The starting design is a 69-residue helical minibinder, modelled against phosphoribosyl-AMP cyclohydrolase.

Target: MQIDFSKLDGLIPAVVQDDDSNEVLMVGFMNEEALARTRASGFATFFSRTRNTMWMKGETSGNLLKVRRLLIDCDVDTVLVRVERLGDGNVCHTGERTCFFRTLDEMTPDADRQLVEQAR

Starting binder: NLAERYKERLTELFRQLVDVVVEVEDEKERKRRLNKIIRKIEKILNKTKDPEVKRKAENFILAGREMLQ

Binder helices 1 and 3 form the interface. On helix 1, R15 and D19 make salt bridges to target E59 and R37, while F14 and V18 cover target M56. On helix 3, F60 rests against target E59, G62 and L64, and A63 and M67 meet target F43.

All structures are computed, and each effect comes from comparing predicted interfaces, with nothing measured. Each mutant is built on the working design, the best so far, and its substitutions are kept only if it ranks higher.

## Mutant 1

With L2K and K31R, predicted binding is essentially unchanged from the working design. Neither position, on binder helices 1 and 2, holds a lasting contact with the target before or after.

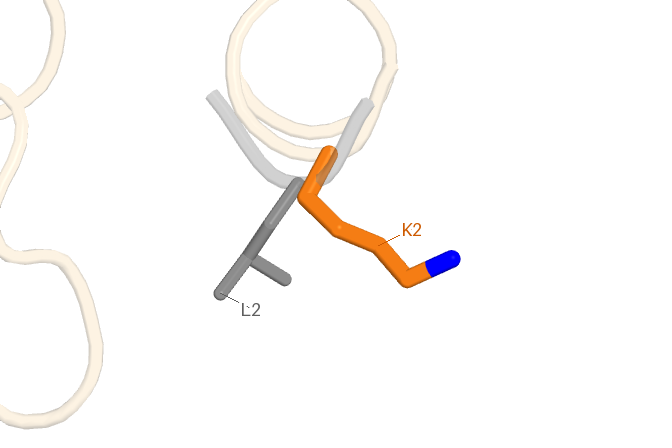
L2K, with the old side chain gray and the new one orange; target residues, otherwise blue, are too distant to appear. These views use one predicted model apiece and draw its polar contacts as dashes; some don't hold up in repeat predictions, and the text doesn't count them.

## Mutant 2

Carrying T11H and K56Q, the binder is impaired in predicted binding. Binder T11 and K56 originally hydrogen-bond to the backbone of target E59 and T60, respectively. H11 bonds to target T60 instead, Q56 disengages, and the binder shifts, losing its salt bridge to target R37.

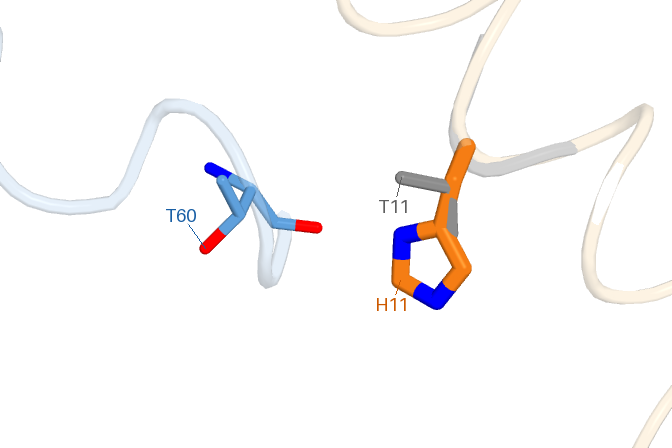
T11H beside target T60, with the old binder overlaid on the new pose.

## Mutant 3

In the model, the K56L, L62K mutant seems to bind less strongly than the working design. Binder L56 touches target S61 but cannot reproduce lysine's hydrogen bond to target T60. Charged K62 gives up most of leucine's nonpolar contact with target L86.

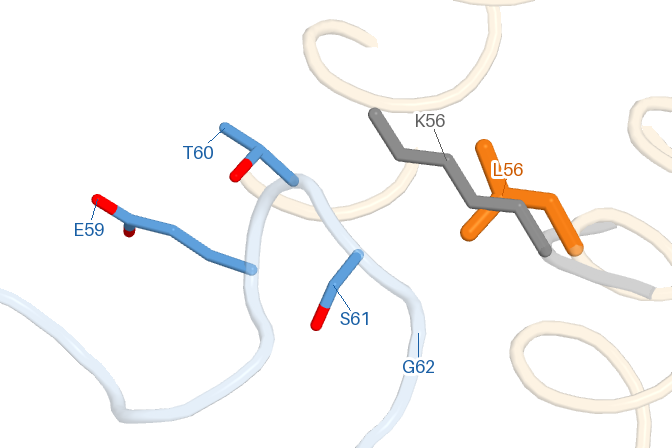
K56L beside target E59 through G62.

## Mutant 4

All told, the V21H, N59W mutant is predicted to bind far more weakly. Binder V21 ordinarily lies against target A40 and S41, and N59 hydrogen-bonds to the backbone of target G62. The larger rings may not fit, but no reliable pose emerges to show this.

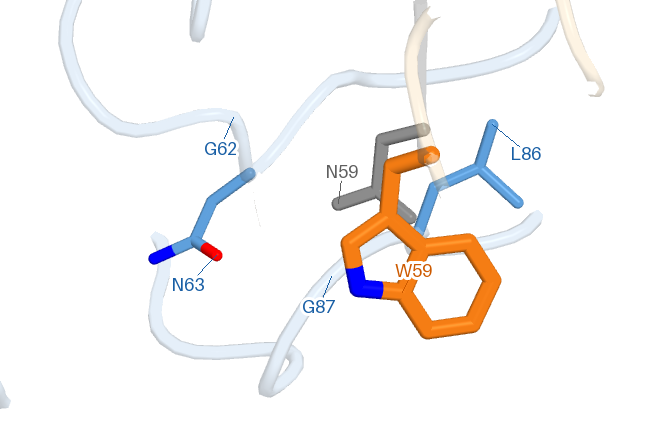
N59W near target G62, N63 and L86.

## Mutant 5

Set against the working design, the K56Q, L62F, E66W mutant has inferior computed binding. The substitutions replace helix 3 residues that hydrogen-bond to target T60, cover target L86 and pair with target K66. The binder's placement becomes uncertain, so the new contacts are unknown.

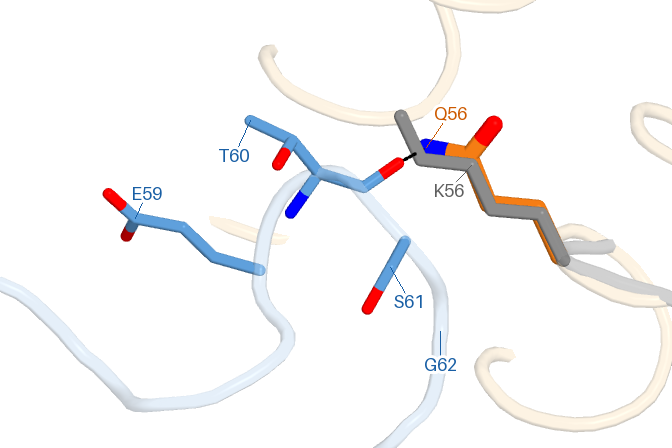
K56Q near target T60 and S61.

## Mutant 6

The predicted consequence of T11S, K56H and A63F is greatly weakened binding, without a dependable pose. The side chains bonded to the backbone of target E59 and T60 both change, and phenylalanine may crowd target F43 where alanine fits.

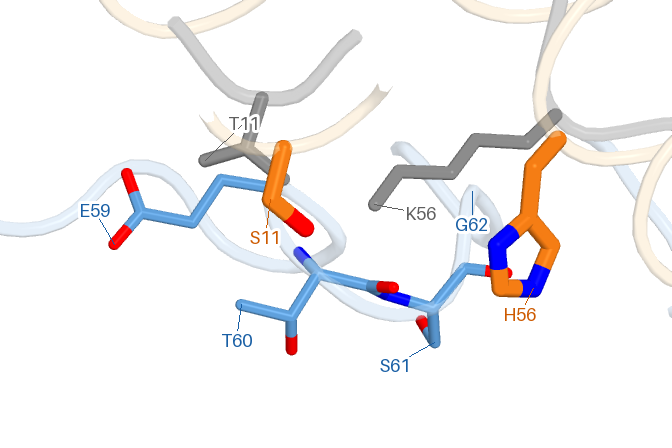
K56H and T11S around target E59 and T60.

## Mutant 7

With V22A and M67S, predicted binding deteriorates. Binder position 22 trades target R37 for A40 and S41, while short, polar S67 hardly reaches target F43. Binder E66 also comes near the like charge of target E84, which may add to the cost.

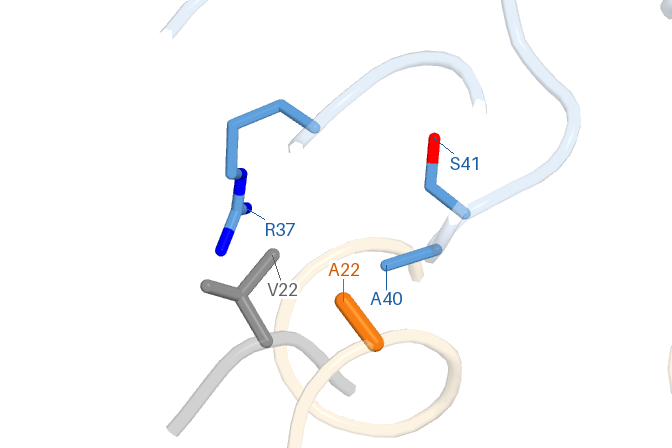
V22A with target R37, A40 and S41.

## Mutant 8

Carrying R15G, D19E and F60V, the binder is severely impaired in modelled binding and cannot be placed reliably. Glycine cannot form the salt bridge to target E59 and may loosen helix 1. Its effect is inseparable from lengthening the partner of target R37 and removing the ring beside target L64.

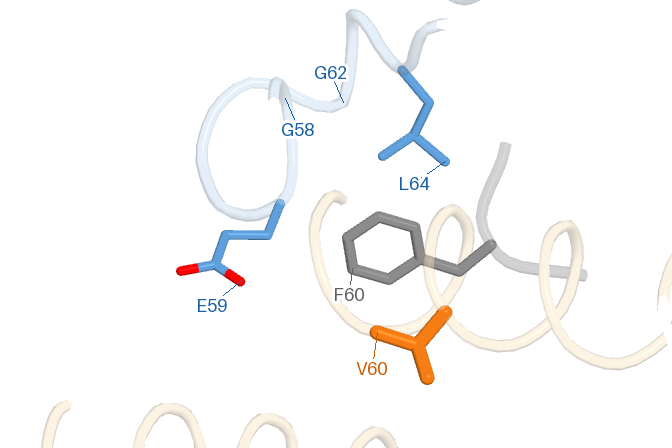
F60V near target E59, G62 and L64.

## Mutant 9

The K56M, I66-bearing mutant, made by K56M and E66I, seems in the model to bind more strongly, and becomes the working design. Binder M56 exchanges a hydrogen bond for packing along target T60 and S61. I66 gives up the salt bridge to target K66 but still touches that residue and adds target F43. Nonpolar contact plausibly outweighs the lost polar bonds, though neither substitution is tested alone.

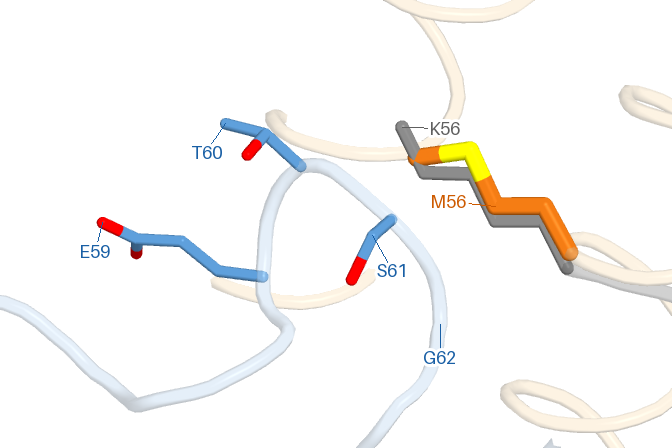
K56M alongside target T60 and S61.

## Mutant 10

Overall, the F60D, A63G, I66M mutant is expected to bind far more weakly. With no trustworthy pose, the cause is conjectural: aspartate brings charge toward nonpolar target L64, while the other substitutions alter two side chains covering target F43.

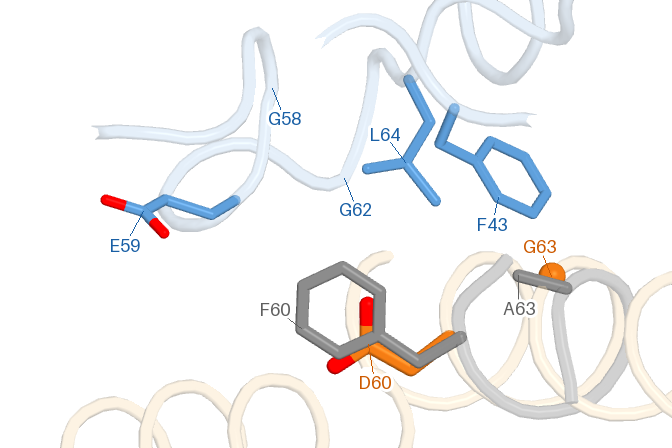
F60D and A63G near target F43 and L64.

## Mutant 11

Compared with the working design, the D19Y, R55E mutant is far inferior in predicted binding. Binder Y19 loses the salt bridge to target R37. Binder R55 pairs with target D88 in the working design, whereas like-charged E55 only grazes it. Each binding helix thus loses a charge pair.

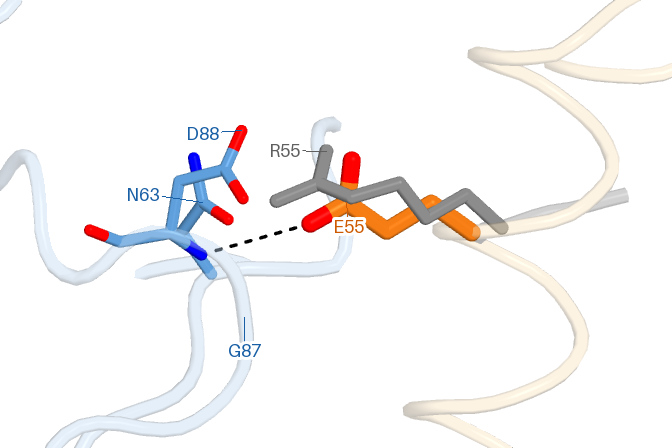
R55E near target N63, G87 and D88.

## Mutant 12

The computed result of V21W and F60T is much weaker binding, and the pose is unresolved. Tryptophan may be too bulky beside target A40, while threonine removes the ring lying against target E59, G62 and L64.

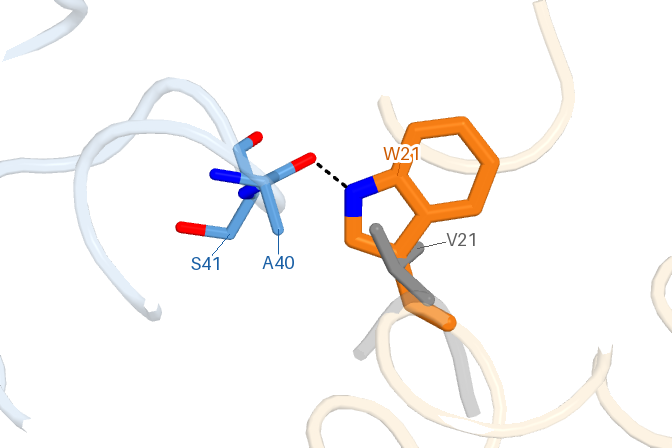
V21W beside target A40 and S41.

## Mutant 13

With R15N and I66F, predicted binding deteriorates sharply. Short, neutral N15 loses arginine's salt bridge to target E59 and its packing on target M56. Binder F66 retains contact with target F43 and K66, making R15N the likelier, though unproven, cause.

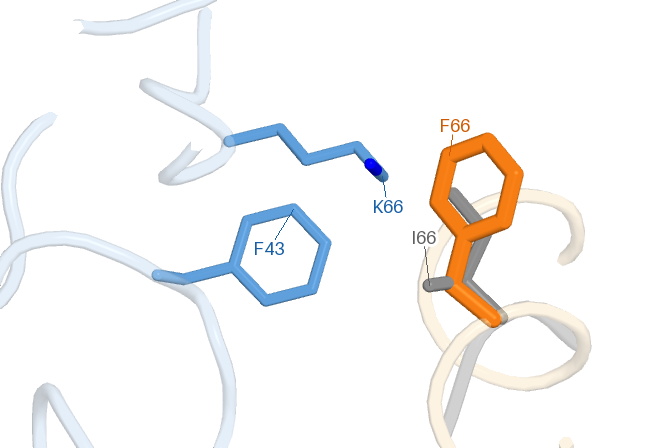
I66F with target F43 and K66.

## Mutant 14

Carrying D19P and A63Y, the binder is heavily impaired in predicted binding and finds no convincing placement. Proline removes the charge facing target R37 and probably distorts helix 1. Tyrosine, like phenylalanine earlier, may be too large beside target F43.

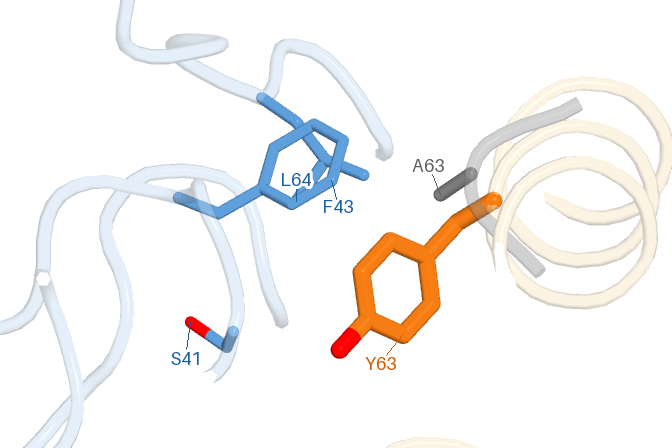
A63Y near target S41, F43 and L64.

## Mutant 15

As modelled, the P51E, R55K, F60L mutant appears to bind less strongly. Binder K55 stays positive yet loses the bridge to target D88, suggesting that arginine's reach matters. L60 only brushes target G62 and L64, and binder position 51 remains out of contact.

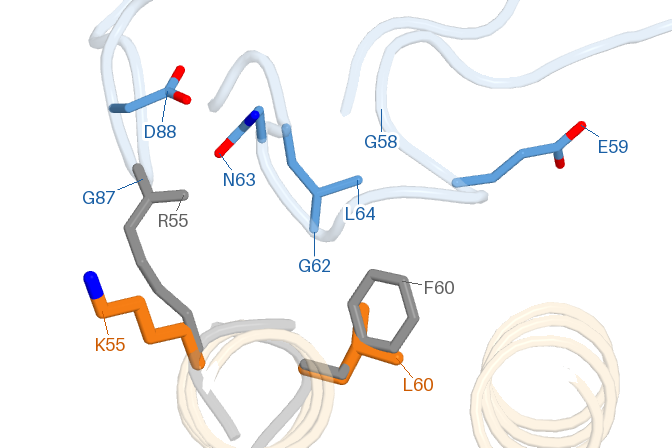
F60L and R55K near target G62, L64 and D88.

## Mutant 16

On balance, the V21T, F60V mutant is predicted to bind more strongly, and both substitutions carry forward. Binder T21 touches target A40 more lightly than valine, and V60 has no persistent contact. Binder F14 gains target F43, perhaps through freed space, but the contacts do not clearly explain the improvement.

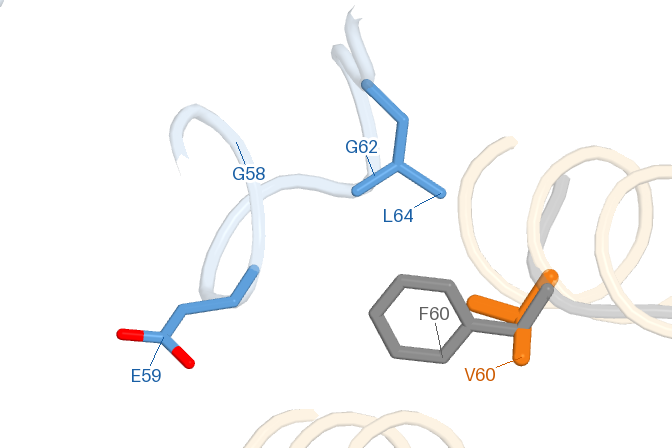
F60V with target G58, E59, G62 and L64.

## Mutant 17

Against the new working design, the V18Y, L62Q mutant shows far inferior computed binding. Binder Y18 keeps target S41 and M56, adds target R37 and hydrogen-bonds to target T45. However, Q62 nearly leaves target L86, and binder F14 loses target F43. Extra contacts at one position need not mean a better overall fit.

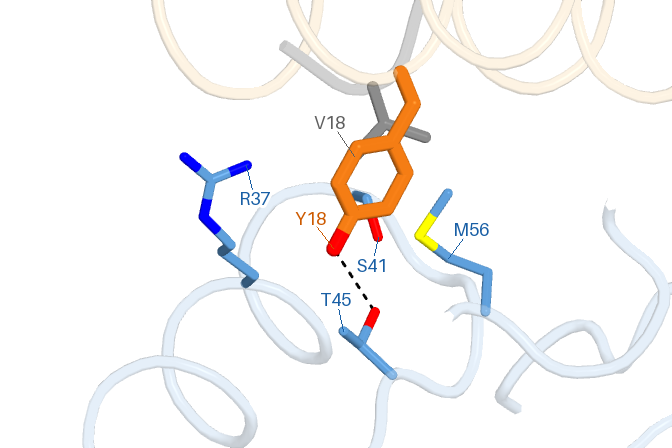
V18Y among target R37, S41, T45 and M56.

## Mutant 18

The expected consequence of F14Y, D19A and V22Y is greatly weakened binding, with no credible pose. Binder Y14 adds a hydroxyl near nonpolar target F43, M56 and L64. The other substitutions remove a charge and add bulk beside target R37. Any of these could contribute.

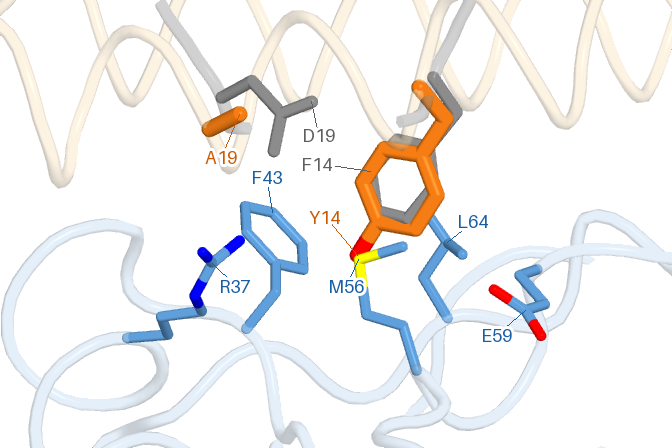
F14Y and D19A near target R37, F43, M56 and L64.

## Mutant 19

With F14V, N59T and V60F, predicted binding improves, and all three are kept. Binder V14 retains target M56 and E59, while restored F60 again covers target E59, G62 and L64. T59 trades the hydrogen bond to target G62 for packing on target L64 and L86, as binder L62 releases the latter. Alongside mutant 16, this suggests that binder positions 14 and 60 fit better with one ring between them than two.

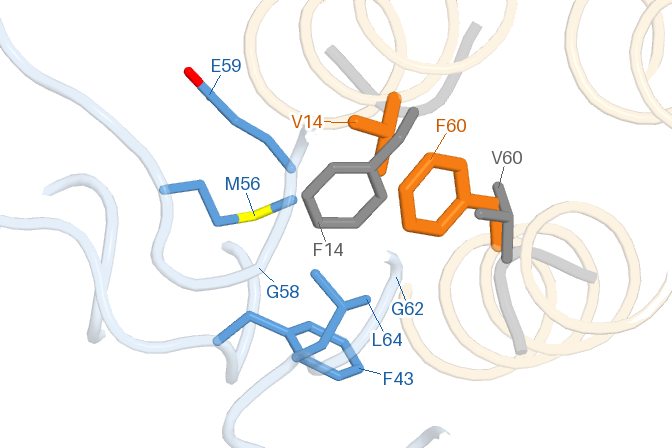
F14V and V60F around target M56, E59, G62 and L64.

## The resulting design

Mutant 19 is the best overall, with a confidently modelled interface and far better predicted binding than the start. It carries F14V, V21T, K56M, N59T and E66I.

Final binder: NLAERYKERLTELVRQLVDVTVEVEDEKERKRRLNKIIRKIEKILNKTKDPEVKRMAETFILAGRIMLQ

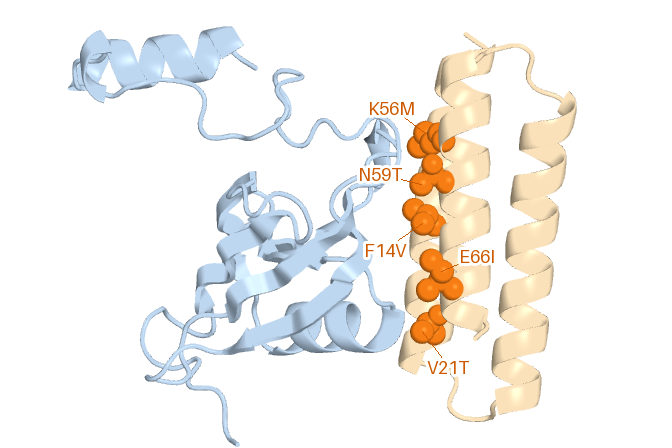
The final complex, with the target pale blue, the binder pale orange and side chains differing from the start as orange spheres.

## What this target wants

The predictions favor a nonpolar core bordered by charge pairs: binder R15 with target E59, D19 with target R37, and R55 with target D88. Binder T11 adds a hydrogen bond to the backbone of target E59.

In the core, they favor one phenylalanine and one valine across binder positions 14 and 60, with compact side chains at 18, 21 and 22. On helix 3, binder M56 suits target T60, T59 suits target L64 and L86, and small A63 joins nonpolar I66 and M67 around target F43.

Because substitutions come in groups, these individual preferences are inferences. Still, the predictions argue against breaking those three salt bridges, putting polar residues at binder positions 62 or 67, and placing large rings at binder positions 18, 21 or 63.